User: The target is an AraC-type arabinose-binding/dimerisation domain-containing protein: MLVELGKYKNLSEKDISEILMKEGFKRVYVWEDYPGSYYPEHSHEFYSAHIVLEGEIKIKTSEGEFVFRKGDRFDVEKGEIHSAKIGPKGCRYIVGEK

The starting antibody Fv, numbered sequentially along each chain, is: VH: DVQLKQSGPGLVQPSQSLSITCTVSGFPLADYQIHWVRQSPGKGLEWLGVIGHENYKNYNAAFISRLTISKDNSKSQVFFKMNSLQANDTGIYYCGREAWRRIIKYWGQGTSVTVSS VL: DIQMTQTTSSLSASLGDRVTISCRASQDIYSFLNWYQQKPDGTVKLLIYYDDRLASGVPSRFSGSGSGTDYSLTISNLEQEDIATYFCQQNYSLPLTFGGGTKLEIK

The two are predicted to dock like this:
């Protein structure tokens, strides 16, 4: 799992979306998870990037447990097993999918 | 096997309350979001609300004044209560388990509710 | 709230036919669209999620397509068991909202 902490903290949603499009992500959108959302272990058939705009999300993988906040990025590889727990104030983040 | 089994009354008098119990099996209730959806002749399918991890709840604004969703994780039961029923509340009420990102994959059999006067 | 519209409320077709059911969202939903089948007995089943992903155990004669605000469900080689009402539903934001449904009958 790729992790970049704080790199996007001072960038606008538009700037972040443009960065992801230039990196070759074909679907770029904002997703909002509400408080109390929990996603048990699962995986995806695509590579995805996530950049937190607001709130908090906790991701658990075989490599450990990570908490991401505004300006943090985490990428999930195709087939990577993970679970997600949304923070008490929700989480809003930009997603790019390849 | 994931299963959701619904109970509750089929006939309700006007202004009375509707109570439905959704009993789940094949998964730990504490880890999953349970949605409620109804189908009525006048409005088709309507999402009513969700109860999630650590008792997080979100209700459709149109129902929030008369709807309560609760659960007992140890009994694997989700409870639906709606007050002040009227004729246009007649319909089929479903519970459903979310798989991922608000995708309702597993559905209960439905509880047919008739509000007669 | 995101409104979902299925302009065709009923369809009649023959066994073996190919039918397409349309669904429109009032705003971009980024392919966060599901299709459900409701049998006459009230049983509801997820057919398609994320626009075009076939749910586990669903026959391959069902397929989804679309983007933005316009989506469709295609059923090829219709079978008797396909008698049902078909609903689209967006899962992009709360409240979750459904199309009005398309009732499929086989003549």
């Amino acid at each position: 799992m790729l992790v970049e902490l704080g790199k996007y903290k001072n960038l606008s949603e538009k700037d972040i979306s443009e960065i992801l499009m230039k990196e070759g992500f074909k679907r770029v959108y904002v997703w909002e998870d509400y408080p109390g959302s929990y996603y048990p272990e699962h995986s995806h058939e695509f590579y995805s990037a996530h950049i937190v705009l607001e709130g908090e999300i906790k991701i658990k993988t075989s490599e450990g447990e990570f908490v991401f906040r505004k300006g943090d990025r985490f990428d999930v590889e195709k087939g990577e097993i993970h679970s997600a727990k949304i923070g008490p104030k929700g989480c809003r983040y930009i997603v790019g999918e390849k | 096997d994931v299963q959701l089994k619904q109970s509750g009354p089929g006939l309700v008098q006007p202004s009375q309350s509707l109570s439905i119990t959704c009993t789940v099996s094949g998964f730990p209730l504490a880890d999953y979001q349970i949605h409620w959806v109804r189908q009525s002749p006048g409005k088709g399918l309507e999402w009513l609300g969700v109860i999630g991890h650590e008792n997080y709840k979100n209700y459709n604004a149109a129902f929030i004044s008369r709807l309560t969703i609760s659960k007992d994780n140890s009994k694997s039961q989700v409870f639906f209560k709606m007050n002040s029923l009227q004729a246009n509340d007649t319909g089929i009420y479903y519970c459903g388990r979310e798989a991922w990102r608000r995708i309702i994959k597993y559905w209960g059999q439905g509880t047919s509710v008739t509000v007669s006067s | 709230d995101i409104q979902m519209t299925q302009t065709t409320s009923s369809l009649s077709a023959s066994l073996g036919d190919r039918v397409t059911i349309s669904c429109r969202a009032s705003q971009d939903i980024y392919s966060f669209l599901n299709w459900y089948q409701q049998k006459p007995d009230g049983t509801v089943k997820l057919l398609i999620y994320y626009d075009d992903r076939l749910a586990s155990g669903v026959p391959s004669r069902f397929s989804g397509s679309g983007s933005g605000t316009d989506y469709s469900l295609t059923i090829s080689n219709l079978e008797q068991e396909d008698i049902a009402t078909y609903f689209c539903q967006q899962n992009y934001s709360l409240p979750l909202t459904f199309g009005g449904g398309t009732k499929l009958e086989i003549k």

Model: All structures and outcomes here are computed rather than measured, and real binding may differ.

User: The first step is heavy-chain E54R/R102M. Glu54 forms a salt bridge with target Lys85, while Arg102 lies against target Trp31 and Tyr34 and hydrogen-bonds to Glu32's backbone. Any binding penalty?

Model: Yes, a large predicted penalty, so the starting design stays. The antibody can no longer be placed reliably. Lost polar bonds or repulsion from target Lys85 could be responsible.

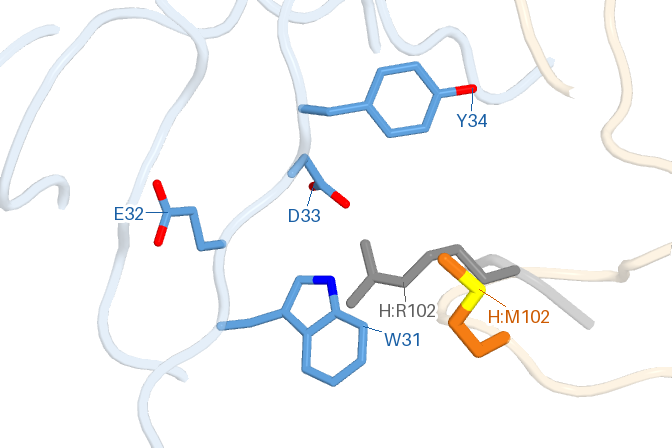
Heavy-chain R102M beside target Trp31, Glu32 and Tyr34, with the old side chain gray, the new one orange and target residues blue. Throughout, dashed lines are the polar contacts of just the one model drawn; the description keeps to bonds found in a majority of the models.

User: Is heavy-chain Q33T with light-chain L94F an upgrade? Gln33 grazes target Ser37 and Tyr38; Leu94 rests on target Tyr34.

Model: More of a predicted sidegrade, so neither carries forward. Both new residues contact target Tyr34, and Thr33 hydrogen-bonds to it, without evident net benefit.

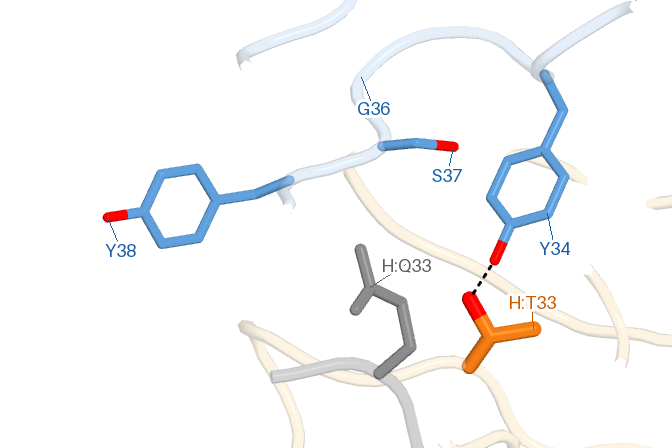
Heavy-chain Q33T beside target Tyr34, Ser37 and Tyr38.

User: Does binding get worse or better with heavy-chain E54I and light-chain Y92W? Glu54 pairs with target Lys85; Tyr92 touches target Trp31 and hydrogen-bonds to Val30's backbone.

Model: Worse, the prediction suggests. Ile54 finds no lasting partner, and Trp92 merely leans on target Val30. Losing either polar bond could explain it.

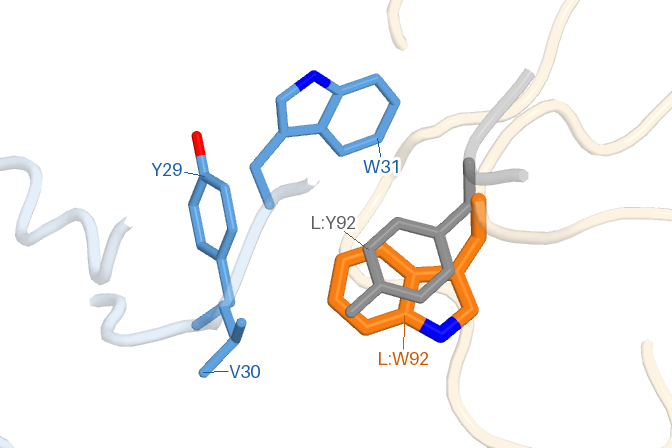
Light-chain Y92W beside target Val30 and Trp31.

User: Would you keep or drop heavy-chain D31N/E98M? Asp31 sits against target Tyr38, and Glu98 brushes target Tyr39.

Model: Either way, predicted binding hardly shifts, so the starting design stays. Asn31 adds target Pro40 and Met98 settles against target Tyr39, but losses elsewhere, including light-chain Tyr50's bond to target Glu97, may offset this.

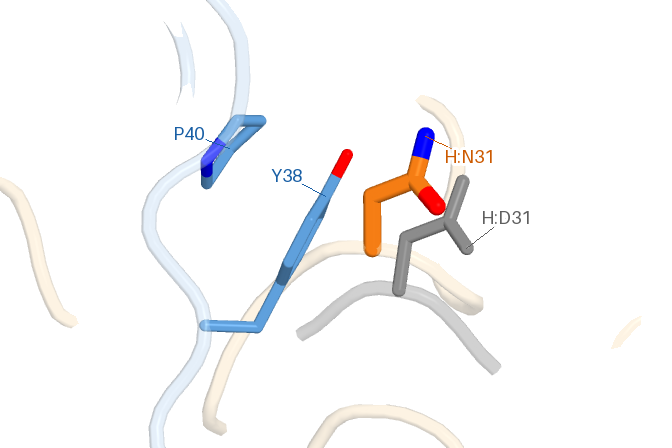
Heavy-chain D31N beside target Tyr38 and Pro40.

User: Any penalty from heavy-chain R102W alone, replacing the arginine that contacts target Trp31, Glu32 and Tyr34?

Model: Yes, a large one is predicted, with no dependable binding arrangement. Like methionine, tryptophan probably cannot reproduce arginine's combination of a slender stem between aromatic rings and a charged, hydrogen-bonding tip.

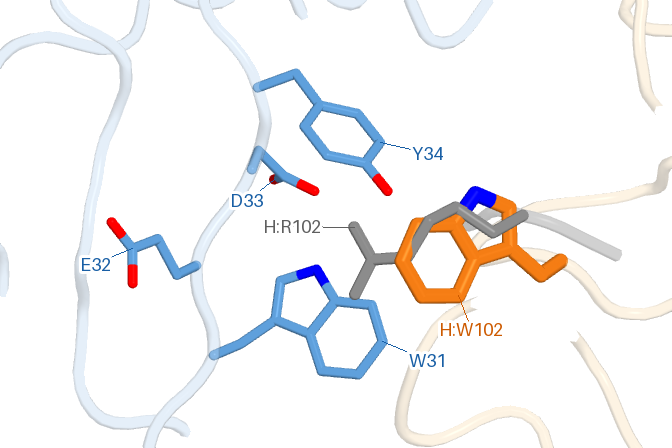
Heavy-chain R102W beside target Trp31, Glu32 and Tyr34.

User: Is heavy-chain D31L with light-chain Y50F an upgrade? Asp31 touches target Tyr38; Tyr50 hydrogen-bonds to target Arg27 and Glu97.

Model: No, a steep predicted downgrade, with the antibody's placement uncertain. Phenylalanine lacks the hydrogen-bonding hydroxyl, which may matter, but leucine could also be responsible.

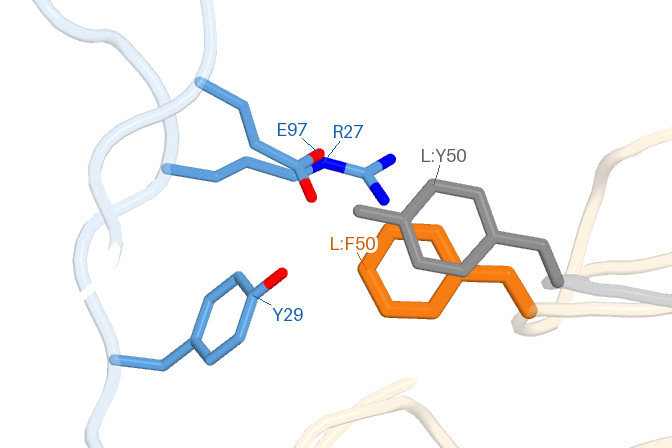
Light-chain Y50F beside target Arg27 and Glu97.

User: Is binding worse or better with heavy-chain R101F? Arg101 hydrogen-bonds to target Tyr29 and Tyr93 and lies against Trp31.

Model: Worse, by the prediction. Phe101 contacts target Trp31, Tyr39 and His44, but that packing apparently cannot replace the hydrogen bonds.

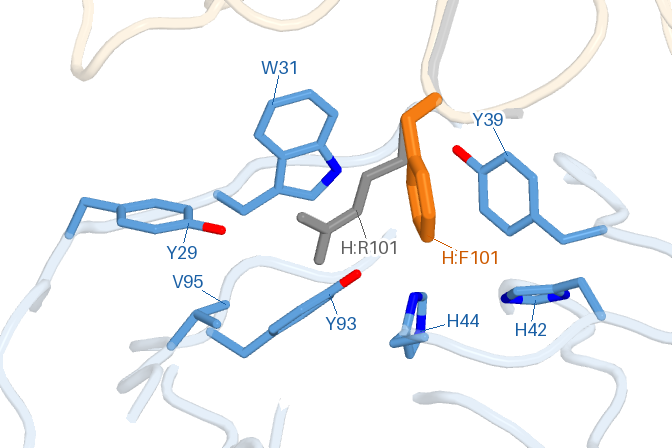
Heavy-chain R101F among target Tyr29, Trp31, Tyr39, His44 and Tyr93.

User: Would you keep or drop heavy-chain R101I, replacing that same arginine?

Model: Drop it; predicted binding suffers. Ile101 touches target Trp31 and Tyr39 without hydrogen bonding. Aromatic and branched replacements both fall short, suggesting this site needs a polar tip.

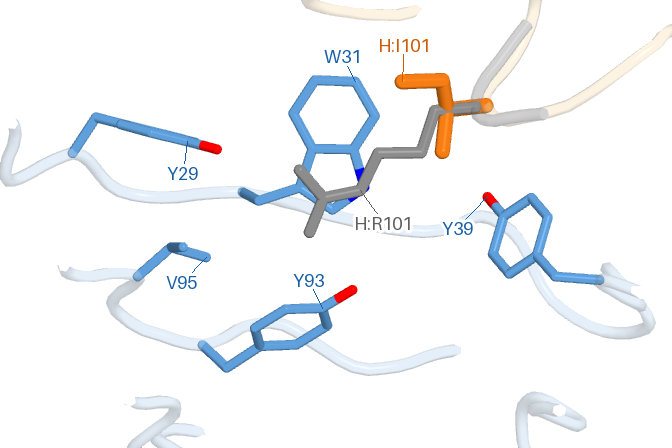
Heavy-chain R101I among target Tyr29, Trp31 and Tyr39.

User: Any penalty from heavy-chain G52A/N58T? Neither original residue consistently touches the target.

Model: None; it's a predicted bonus, making this the best design so far. Ala52 nestles against target Tyr34 and Gly36, while Thr58 skims target Tyr34 and Pro35. Neighbouring heavy-chain Val50 and His53 gain contacts too. Alanine's methyl may fill a small gap, though neither substitution is tested alone.

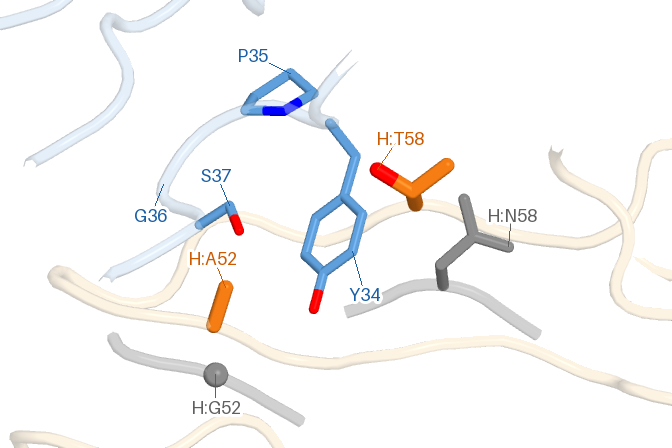
Heavy-chain G52A/N58T beside target Tyr34, Pro35 and Gly36.

User: Building on that, is light-chain S31T/Y92L an upgrade? Ser31 has no stable contact; Tyr92 hydrogen-bonds to target Val30's backbone and touches Val30 and Trp31.

Model: No, a predicted downgrade. Thr31 just reaches target Arg27, while Leu92 retains only target Trp31. As with tryptophan here, the missing backbone bond is a plausible cause.

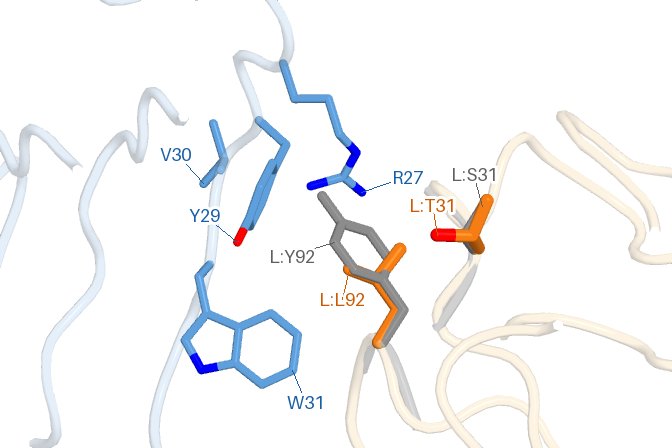
Light-chain S31T/Y92L beside target Arg27, Val30 and Trp31.

User: Does heavy-chain Q33N with light-chain F32I make binding worse or better? Gln33 now rests on target Tyr34, and Phe32 on target Tyr29 and Trp31.

Model: Worse is the expectation. Both keep those partners, and Asn33 adds a hydrogen bond to target Tyr34, but light-chain Tyr50 loses its bond to target Arg27. Isoleucine may also match the aromatic surface less well than a flat ring.

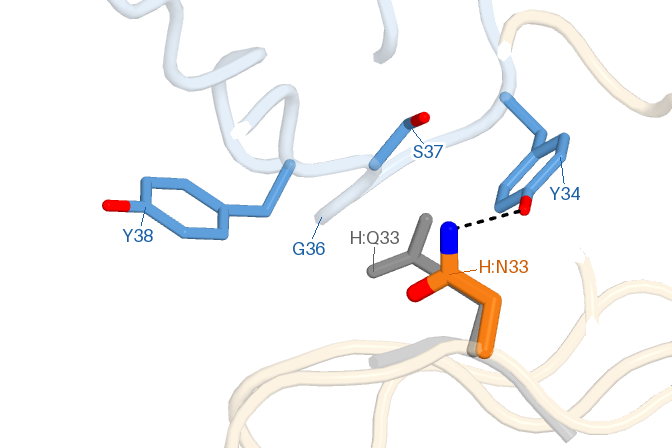
Heavy-chain Q33N beside target Tyr34, Ser37 and Tyr38.

User: Keep or drop heavy-chain E54W, which replaces target Lys85's salt-bridge partner?

Model: Drop it; modelled binding weakens. Trp54 lies against target Gly36 and Lys85, and heavy-chain His53 loses a backbone bond to that glycine. Charge pairing probably serves better here than bulk.

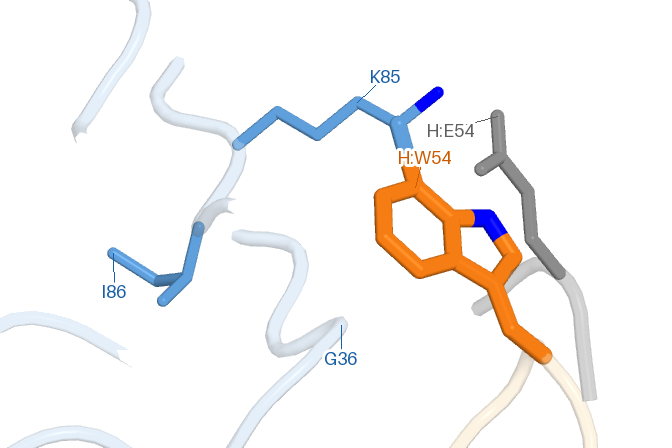
Heavy-chain E54W beside target Gly36 and Lys85.

User: Any penalty from heavy-chain H53L with light-chain F32Y? His53 touches target Gly36, Tyr38 and Lys85; Phe32 meets target Tyr29 and Trp31.

Model: None predicted, and no bonus either, so neither is kept. Leu53 preserves the backbone bond to target Gly36 and contact with Tyr38. Tyr32 gains a hydrogen bond to target Tyr29 as heavy-chain Arg101 loses its own, perhaps an even trade.

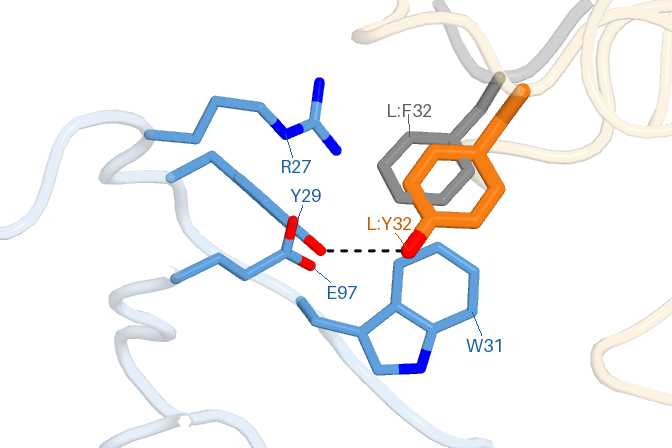
Light-chain F32Y beside target Tyr29 and Trp31.

User: Is heavy-chain A52V/R101M an upgrade? Ala52 contacts target Tyr34 and Gly36; Arg101 bonds to target Tyr29 and touches Trp31 and Tyr39.

Model: No, a severe predicted downgrade. Met101 keeps only target Trp31, Val52 meets target Tyr34 and Ser37, and the bonds to target Gly36 and Lys85 disappear. Valine may crowd its loop, compounding the loss of arginine.

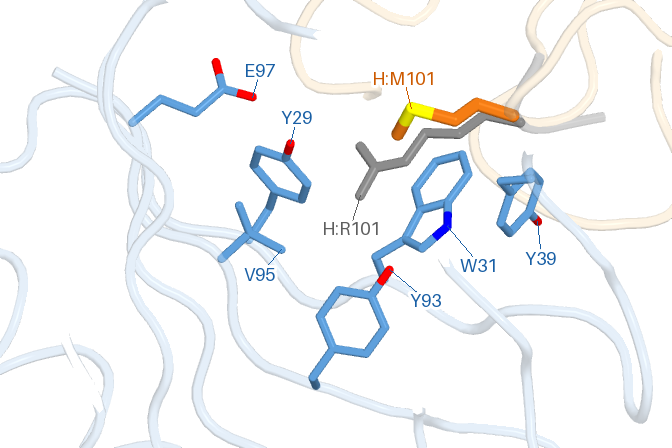
Heavy-chain R101M among target Tyr29, Trp31 and Tyr39.

User: Is binding worse or better with heavy-chain W100P? Trp100 lies against target Tyr39 and His42.

Model: Better, according to the prediction, so it joins the best design so far. Pro100 touches only target Tyr39, so contacts don't explain the gain. Proline might favor a suitable loop shape.

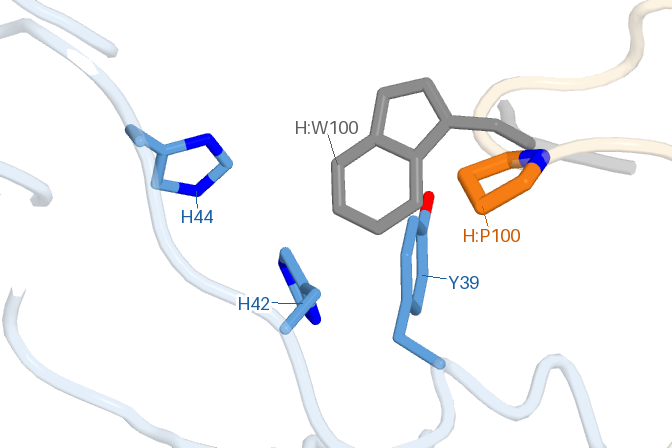
Heavy-chain W100P beside target Tyr39 and His42.

User: Would you keep or drop heavy-chain H53T/P100Y? His53 contacts target Gly36, Tyr38 and Lys85, and Pro100 target Tyr39.

Model: Keep it; predicted binding improves. Thr53 retains target Tyr38 and the backbone bond to Gly36, adding a side-chain hydrogen bond to that glycine's backbone. Tyr100 spans target Tyr39, His42 and His44. Either the added bond or the broader packing could account for it.

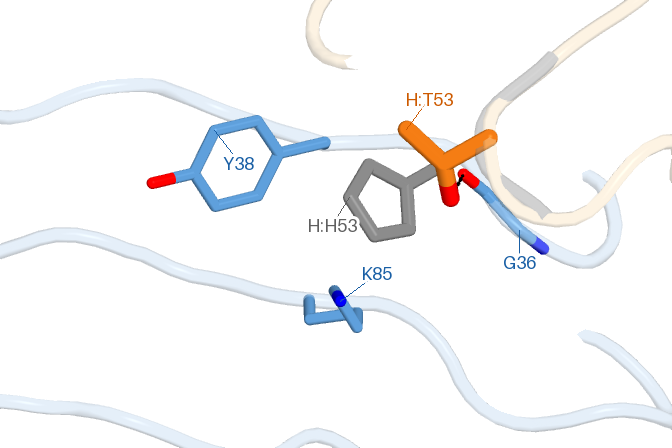
Heavy-chain H53T beside target Gly36 and Tyr38.

User: From there, any penalty from heavy-chain T53Y/Y100S? Thr53 holds target Gly36 and Tyr38; Tyr100 covers target Tyr39, His42 and His44.

Model: Yes, a predicted penalty. Tyr53 touches target Gly36 and Lys85 without the hydrogen bonds, and Ser100 scarcely reaches target Tyr39. Both losses may contribute.

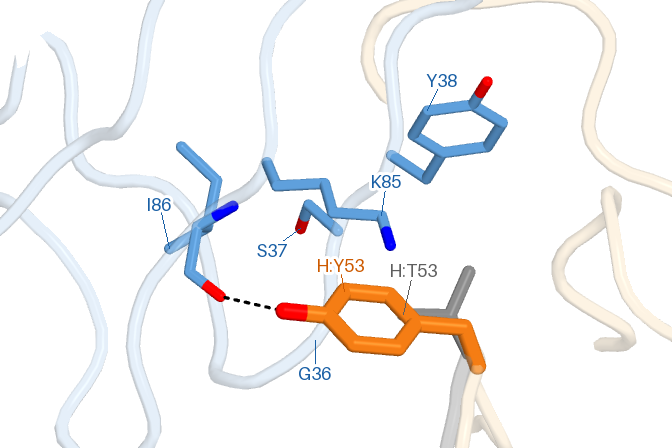
Heavy-chain T53Y beside target Gly36, Tyr38 and Lys85.

User: Which design is best overall?

Model: The one carrying heavy-chain G52A/H53T/N58T/W100Y, predicted to bind far better than the start: VH: DVQLKQSGPGLVQPSQSLSITCTVSGFPLADYQIHWVRQSPGKGLEWLGVIATENYKTYNAAFISRLTISKDNSKSQVFFKMNSLQANDTGIYYCGREAYRRIIKYWGQGTSVTVSS VL: DIQMTQTTSSLSASLGDRVTISCRASQDIYSFLNWYQQKPDGTVKLLIYYDDRLASGVPSRFSGSGSGTDYSLTISNLEQEDIATYFCQQNYSLPLTFGGGTKLEIK

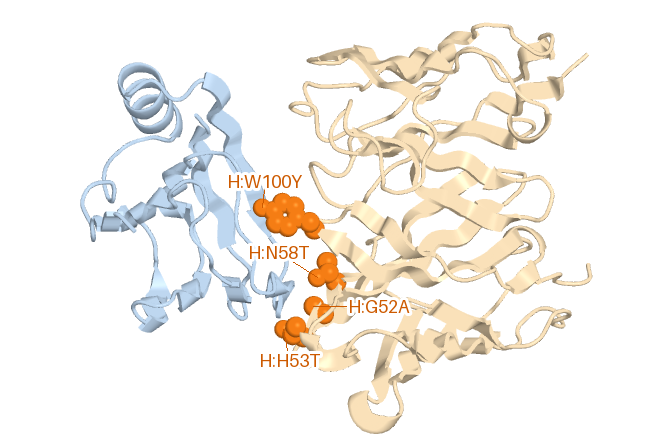
The whole final complex, with the target pale blue, the binder pale orange and side chains that differ from the start as orange spheres.

User: What does this target want from a binder?

Model: The predictions favor packing against target Tyr29, Trp31, Tyr34 and Tyr39, secured by polar bonds. Heavy-chain Arg101 and Arg102 supply both, with Arg102 also pairing with target Asp33 in the final design.

Around target Gly36, they favor a small heavy-chain Ala52 and a hydrogen-bonding Thr53, accompanied by Thr58, though each arrives in a paired substitution. Acidic heavy-chain Glu54 complements target Lys85, and heavy-chain position 100 suits proline or, alongside Thr53, tyrosine. On the light chain, paired substitutions point to an aromatic ring at 32 and tyrosines at 50 and 92, bonding to target Arg27 and Val30.

Above all, the predictions argue against trading heavy-chain Glu54, Arg101 or Arg102 for hydrophobic side chains, even ones that touch more of the target.